Redesigning a minibinder against Rickettsia felis inorganic pyrophosphatase

The target is inorganic pyrophosphatase from Rickettsia felis: MFIDKIKAKANNDEINVIIEIPMNIGPIKYEFDKESGAVFVDRFMQTTMSYPCNYGFIPHTLSNDGDPVDVLVVAHHPVVPGSVIKCRAVGVLMMEDESGLDEKIIAVPTSKLDITFDHIKELDDLCEMLKKRIVHFFEHYKDLEKGKWVKVTGWENKAKANALINEGIDRAS

The starting binder is: SEERKEMYEGLAENALEVAKRQKDKEQAAQILLRVILELRARAVEYGSPDVARIAEDLARDLEELMS

Co-folded model of the target and the binder:
Amino acid sequence: MFIDKIKAKANNDEINVIIEIPMNIGPIKYEFDKESGAVFVDRFMQTTMSYPCNYGFIPHTLSNDGDPVDVLVVAHHPVVPGSVIKCRAVGVLMMEDESGLDEKIIAVPTSKLDITFDHIKELDDLCEMLKKRIVHFFEHYKDLEKGKWVKVTGWENKAKANALINEGIDRAS
Amino acid sequence: SEERKEMYEGLAENALEVAKRQKDKEQAAQILLRVILELRARAVEYGSPDVARIAEDLARDLEELMS
Repeated sequence: MFIDKIKAKANNDEINVIIEIPMNIGPIKYEFDKESGAVFVDRFMQTTMSYPCNYGFIPHTLSNDGDPVDVLVVAHHPVVPGSVIKCRAVGVLMMEDESGLDEKIIAVPTSKLDITFDHIKELDDLCEMLKKRIVHFFEHYKDLEKGKWVKVTGWENKAKANALINEGIDRAS
Repeated sequence: SEERKEMYEGLAENALEVAKRQKDKEQAAQILLRVILELRARAVEYGSPDVARIAEDLARDLEELMS
């Protein structure tokens, strides 16, 4: 299992994030046709909600809900699922859902990967509209699912994000 | 080349592992379908039978996951 071989941290300041859902994937549902082996467009979905960031998790971490620590990676491009991207945390979005507390680390790629994020040190350095888009996405992406809801309770700084990551590493050890 | 083959074998294996951890089977399927499309595009771009085989093996894995 490749996930077993990837450390939670690349170094003290850098985390490894395994991507699950690329940013800005359009509202297209695909369908596999067994007879032809083709991948058909099944429909254009009525929802316009796309992940505003590349979404993934830090391997070898355990959040309070029993899943790995979740991360939103701010980037200019979608990243293929299963990729590992080296990041640095800049903050965390605090929320609750029907299953309890839920936190999303906000991270940017390392300088080696993309120097255009070098000026982003903390949440206040992120574009305000991006932060609003992230909140709006999480508050509404479950609206059409019965019994599911999300309430965003606030943003916390880089120090809190790093504490949650370290707690997640300790809890998984 | 062997390096290219190994890279795309790894990508497919990683994508399958990520898909298997999804609680929602539809989301798992959509992850794999997008990766299958990517692999098929790379197979055409490179003219690579190996990358094409990797894509089709992943399509079979999708069918098994969804059964």

All structures and binding changes here are computed predictions, not experimental observations.

1. The first variant changes the binder's N to F at position 14, E to V at 17 and E to Y at 63. On the target, these positions originally touch F2 and G82, M1 through I3, and F32 and K34, respectively. Should the mutations be adopted, the target is predicted to be held about equally tightly, so the starting design remains the template. The new F14 covers more hydrophobic surface, but V17 loses a hydrogen bond to the target's F2 backbone and Y63 leaves target F32, so gains and losses may cancel.

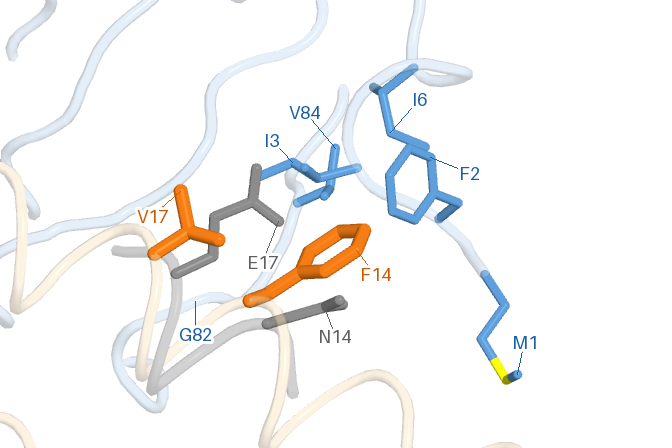
N to F at 14 and E to V at 17, with old side chains gray, new ones orange and target M1, F2, I3, I6, G82 and V84 blue. The close-ups each come from a single predicted structure, whose polar contacts are dashed; a bond that most other predictions lack is treated as absent in the text.

2. Next come E to F at position 17, A to K at 29, R to Y at 34 and G to D at 47. Binder E17 meets the target's N-terminus, R34 touches target I25, I28 and Y30, and the others have no lasting contact. Once these mutations are made, the binder is expected to grip more tightly, and this becomes the template. F17 lies against target I3 and F57, binder K29 forms a salt bridge with target E31, and Y34 meets target P22, I25, V80 and P81. Rings on nonpolar surfaces and a new charge pair could both contribute.

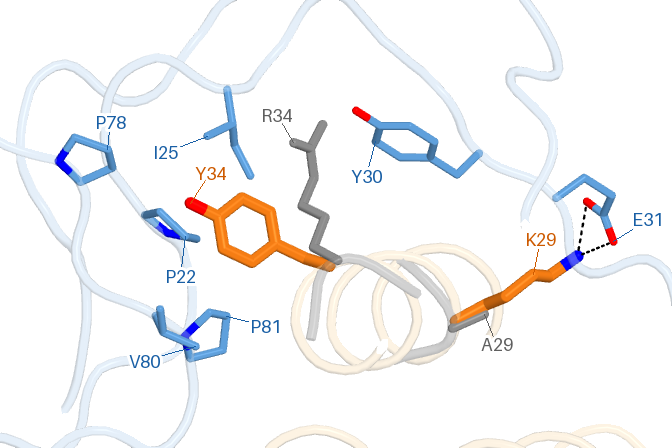
R to Y at 34 and A to K at 29, with target P22, I25, Y30, E31, V80 and P81.

3. This variant combines R to L at position 21, Q to V at 30, V to I at 35 and A to Y at 59. Binder R21 pairs with target E20, Q30 hydrogen-bonds to the target's Y30 backbone, and V35 and A59 touch target P81 and F32. Grafting the set onto the template greatly loosens its predicted grip. No reliable bound arrangement emerges, so losing the two polar anchors is only a plausible cause.

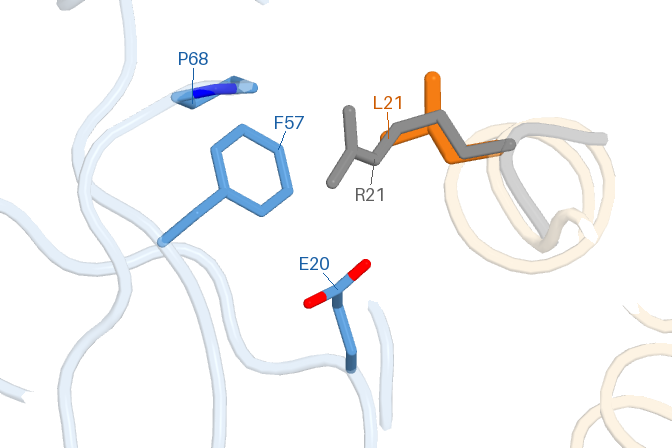
R to L at 21, with target E20, F57 and P68.

4. The lone mutation is I to L at position 31, which rests against target P81. With it, predicted binding comes out slightly weaker than the template's. The leucine moves to target E20 and I21, while binder E26 and L62 lose their packing against target K29 and F32. Side-chain shape seems to matter even at equal size.

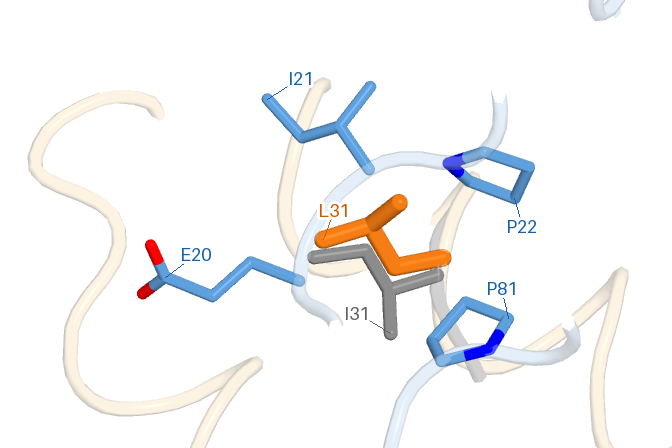
I to L at 31, with target E20, I21, P22 and P81.

5. Here we have Q to S at position 30, Y to F at 34, L to A at 37 and R to S at 40. Binder Q30 and R40 hydrogen-bond to the target backbone at Y30 and G37, Y34 covers the patch around target P81, and L37 touches target Y30 and V39. Under these mutations, modelled affinity falls. F34 keeps the tyrosine's partners, but both serines merely graze the target and A37 retains only target V39, so the shortened side chains are the likelier cause.

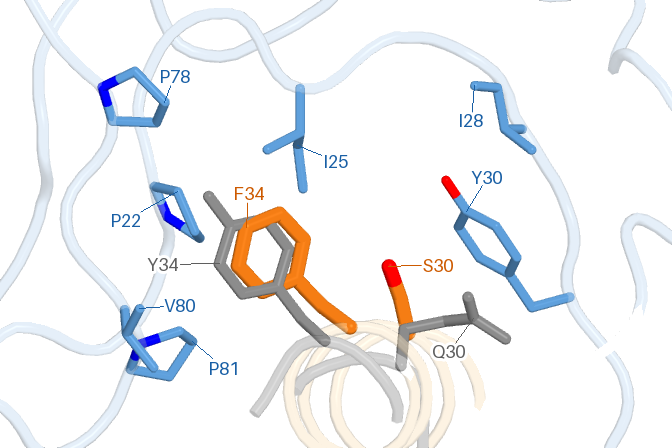
Y to F at 34 and Q to S at 30, with target P22, I25, Y30, V80 and P81.

6. L to I at position 37 alters a residue lying against target Y30 and V39. Should it be adopted, the predicted hold is about as tight as before, and the template stays. Isoleucine keeps both partners, suggesting that either branching pattern fits here.

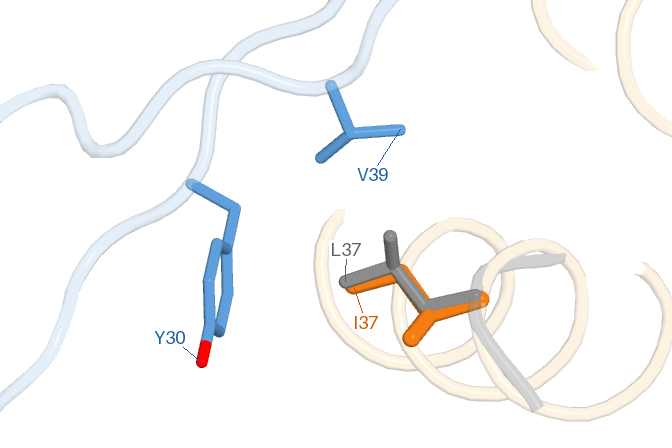
L to I at 37, with target Y30 and V39.

7. I to R at position 31 replaces the isoleucine beside target P81. Once it is made, the binder is predicted to grip far more loosely than the template. The complex has no dependable geometry, but a long, charged side chain probably cannot be accommodated in this nonpolar spot.

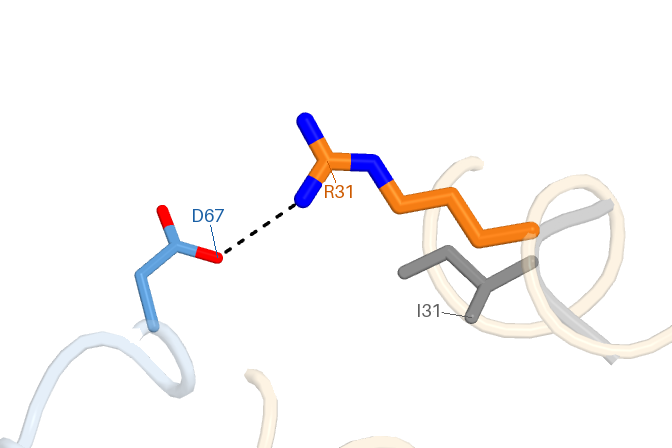
I to R at 31, with the old binder overlaid on the new pose and target D67 drawn.

8. S to D at position 48 changes a loop residue with no persistent target contact. Grafting it onto the template slightly improves the computed grip, and it is carried forward. The aspartate also lacks a partner, so contacts do not explain the gain.

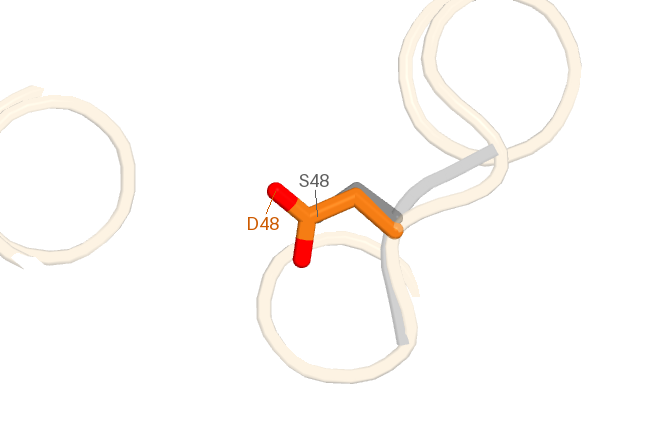
S to D at 48, with no target residue close enough to draw.

9. The mutations are K to P at position 23, P to D at 49 and R to Q at 53. The binder's loop residue K23 just brushes target D67, while the other two, in helix 3, have no regular partner. With these, predicted binding comes out about equal, and the template is kept. None of the new residues engages the target, suggesting that the lysine's light contact is dispensable.

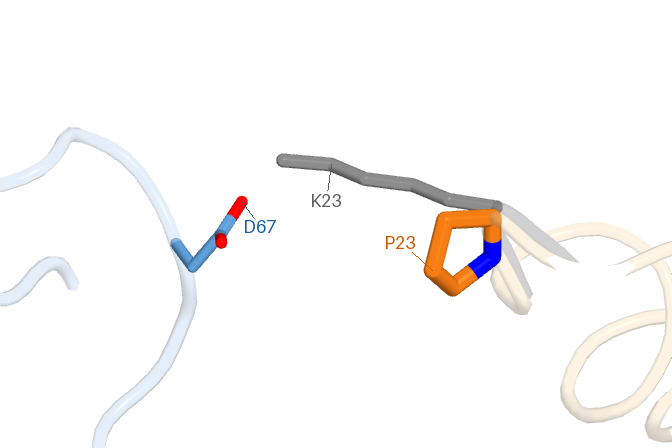
K to P at 23, with target D67.

10. Now take R to N at position 21, R to T at 40, A to W at 59 and E to W at 63. The arginines bond to target E20 and the target's G37 backbone, and the other two touch target F32. Under this set, predicted affinity moves downward. Both tryptophans lie against target F32, with W59 also reaching target G37 through V39, but binder N21 and T40 disengage. The added bulk apparently does not make up for the arginines, and may itself displace binder L33 and L62 from target F32.

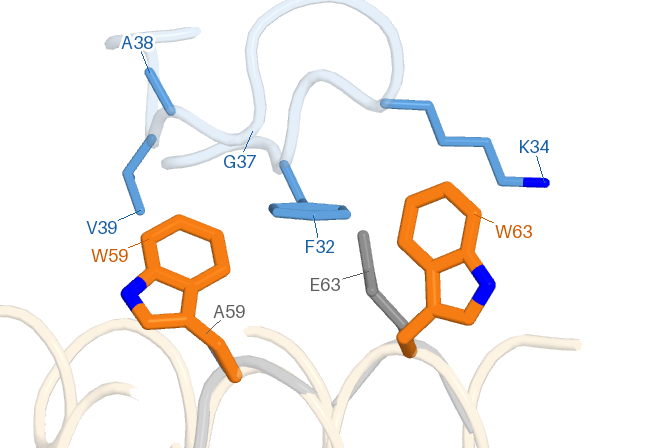
A to W at 59 and E to W at 63, with target F32, K34, G37, A38 and V39.

11. This variant makes F to E at position 17, K to A at 29, L to I at 37 and R to Q at 40. Their target partners are, in order, I3 and F57, E31, Y30 and V39, and the G37 backbone. Should all four be adopted, the target is expected to be held more weakly. Binder I37 and Q40 preserve their positions' contacts, E17 regains the target's F2 backbone but leaves its F57, and A29 loses the salt bridge. Since I37 was neutral alone, the two reversions are the main suspects.

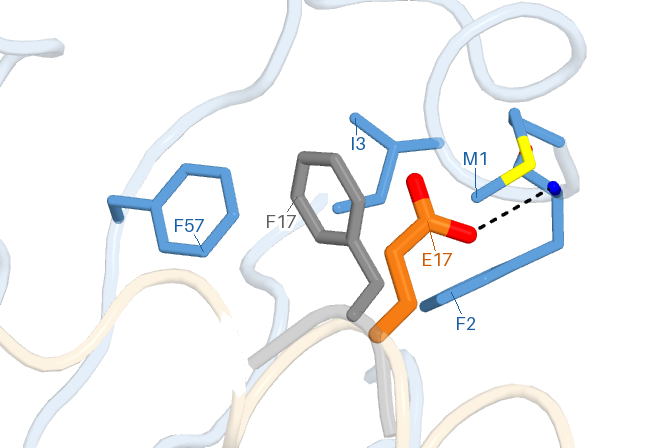
F to E at 17, with target M1, F2, I3 and F57.

12. L to I at position 11 changes a helix 1 residue touching target V80 and G82. Once it is made, the modelled grip is slightly looser than the template's. Isoleucine only skims target V80, and binder F17 and R21 lose target F57 and P68. Branching nearer the backbone may shorten its reach and shift the helix.

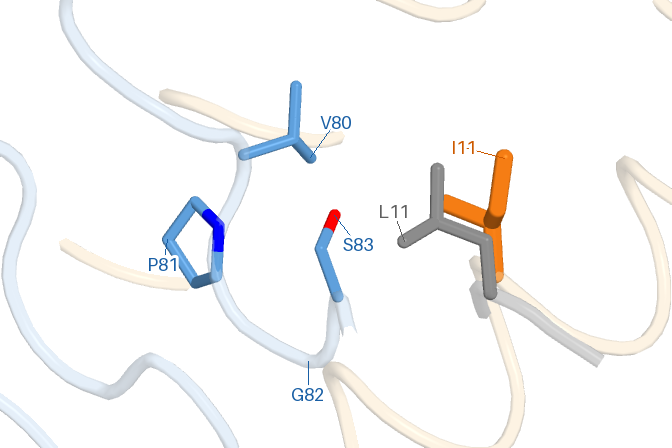
L to I at 11, with target V80, P81, G82 and S83.

13. P to D at position 49, R to Q at 53 and E to Q at 56 all affect helix 3 residues without stable target contacts. Grafting them on leaves the predicted grip essentially unchanged, so they are not kept. The replacements also stay out of the interface, which fits the result.

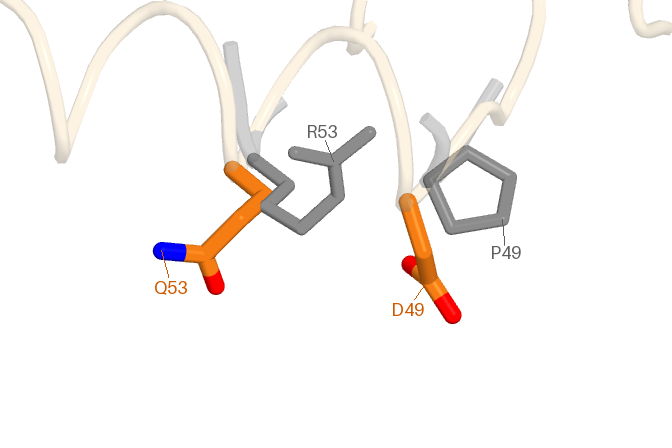
P to D at 49 and R to Q at 53, with no target residue close enough to draw.

14. Next are N to P at position 14, E to I at 26 and Q to Y at 30. Binder N14 and Q30 hydrogen-bond to the target backbone at G82 and Y30, and E26 forms a salt bridge with target K29. With these mutations, computed binding comes out far weaker. The binder cannot be placed with confidence. Proline may disrupt helix 1, though losing the polar interactions could matter as much.

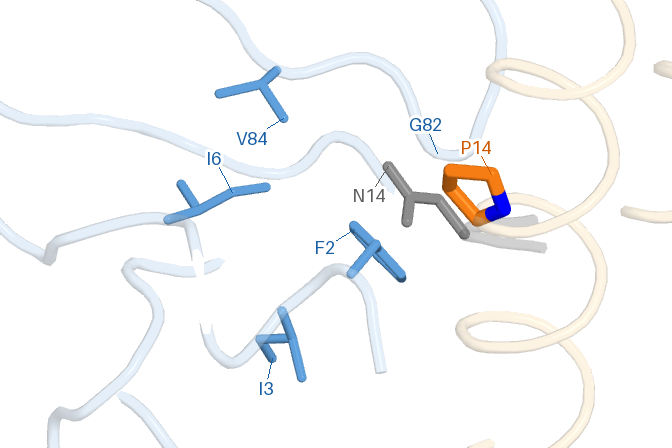
N to P at 14, with target F2, I3, I6, G82 and V84.

15. This set is M to P at position 7, R to Q at 53 and E to Q at 56, none of which consistently touches the target. Under it, predicted affinity moves upward, making this the template. The new residues have no lasting contacts either, but binder E6 now meets target F2. The glutamines appeared in neutral variant 13, so proline may be repositioning the start of helix 1, although it is never tested alone.

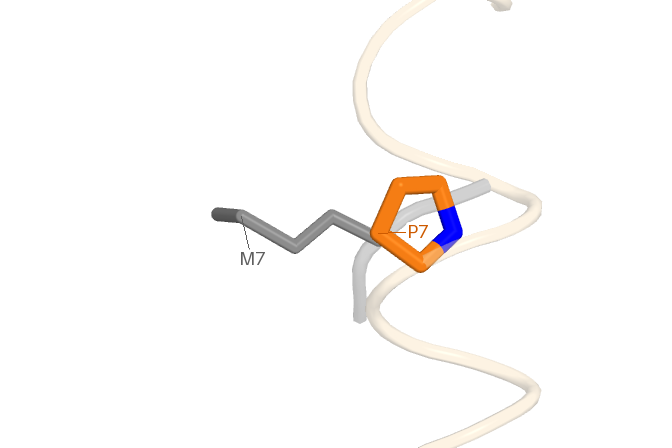
M to P at 7, with no target residue close enough to draw.

16. N to L at position 14 replaces a residue that touches target I3 and hydrogen-bonds to the target's G82 backbone. Should it be adopted, the target is predicted to be held about equally tightly, so the template stands. Leucine adds target F2 and I6 but gives up the hydrogen bond, and binder E6 and F17 lose target F2 and F57. It looks like an even trade.

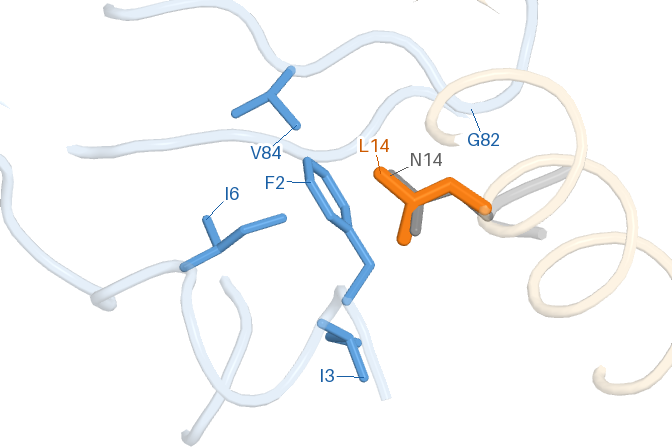
N to L at 14, with target F2, I3, I6, G82 and V84.

17. Consider E to D at position 13, K to Y at 29 and E to Y at 63. Binder E13 bonds to the target's F2 backbone, binder K29 pairs with target E31, and E63 touches target F32 and K34. Once these are made, the binder is expected to grip more loosely. D13 loses the backbone bond, Y29 swaps the salt bridge for packing and a bond to the target's F32 backbone, and Y63 bonds to target K34 but leaves its F32. The new interactions probably do not repay the lost ones.

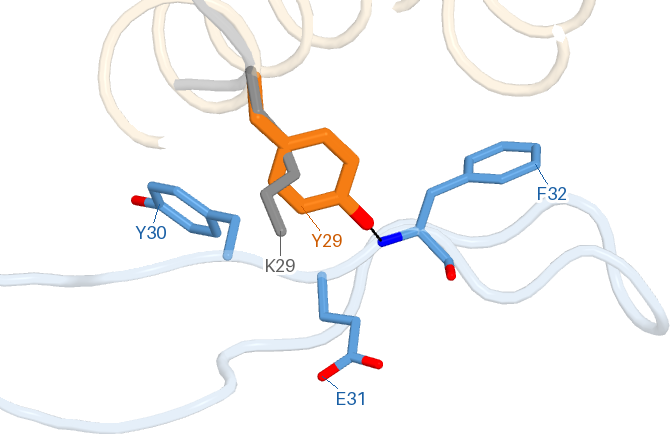
K to Y at 29, with target Y30, E31 and F32.

The best design overall is variant 15, which also carries the mutations of variants 2 and 8: SEERKEPYEGLAENALFVAKRQKDKEQAKQILLYVILELRARAVEYDDPDVAQIAQDLARDLEELMS

It is predicted to bind far better than the starting design, with moderate confidence in the modelled interface.

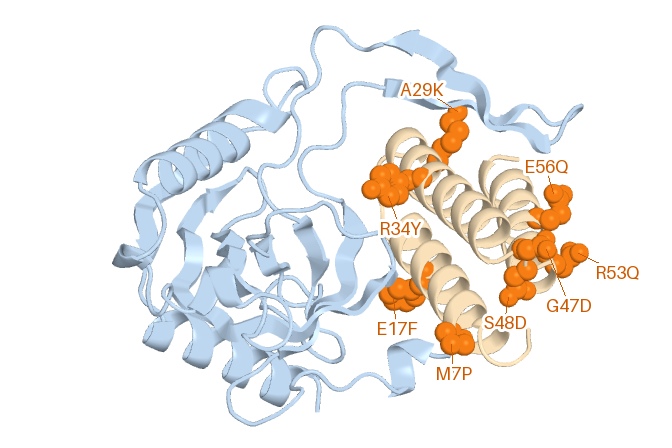
The final complex, with the target pale blue, the binder pale orange and side chains that differ from the start as orange spheres.

For this target, the predictions favor nonpolar contacts flanked by well-placed polar ones. The target's V80 and P81 patch suits binder L11, I31 and an aromatic ring at 34. Target Y30 and V39 accept leucine or isoleucine at binder position 37, and target I3 and F57 appear to suit phenylalanine at 17. The favored designs also pair binder R21 with target E20 and binder K29 with target E31, and keep polar side chains at 30 and 40 long enough to reach the target backbone. Support for the rings and these polar residues comes only from combined mutations.

The predictions argue against arginine at binder position 31 and, less directly, against proline at 14, shortening 30, 37 and 40, or exchanging polar anchors for hydrophobic bulk. Larger nonpolar residues at 14 add contacts without a predicted gain, whereas changes outside the interface, such as aspartate at 48, can help modestly.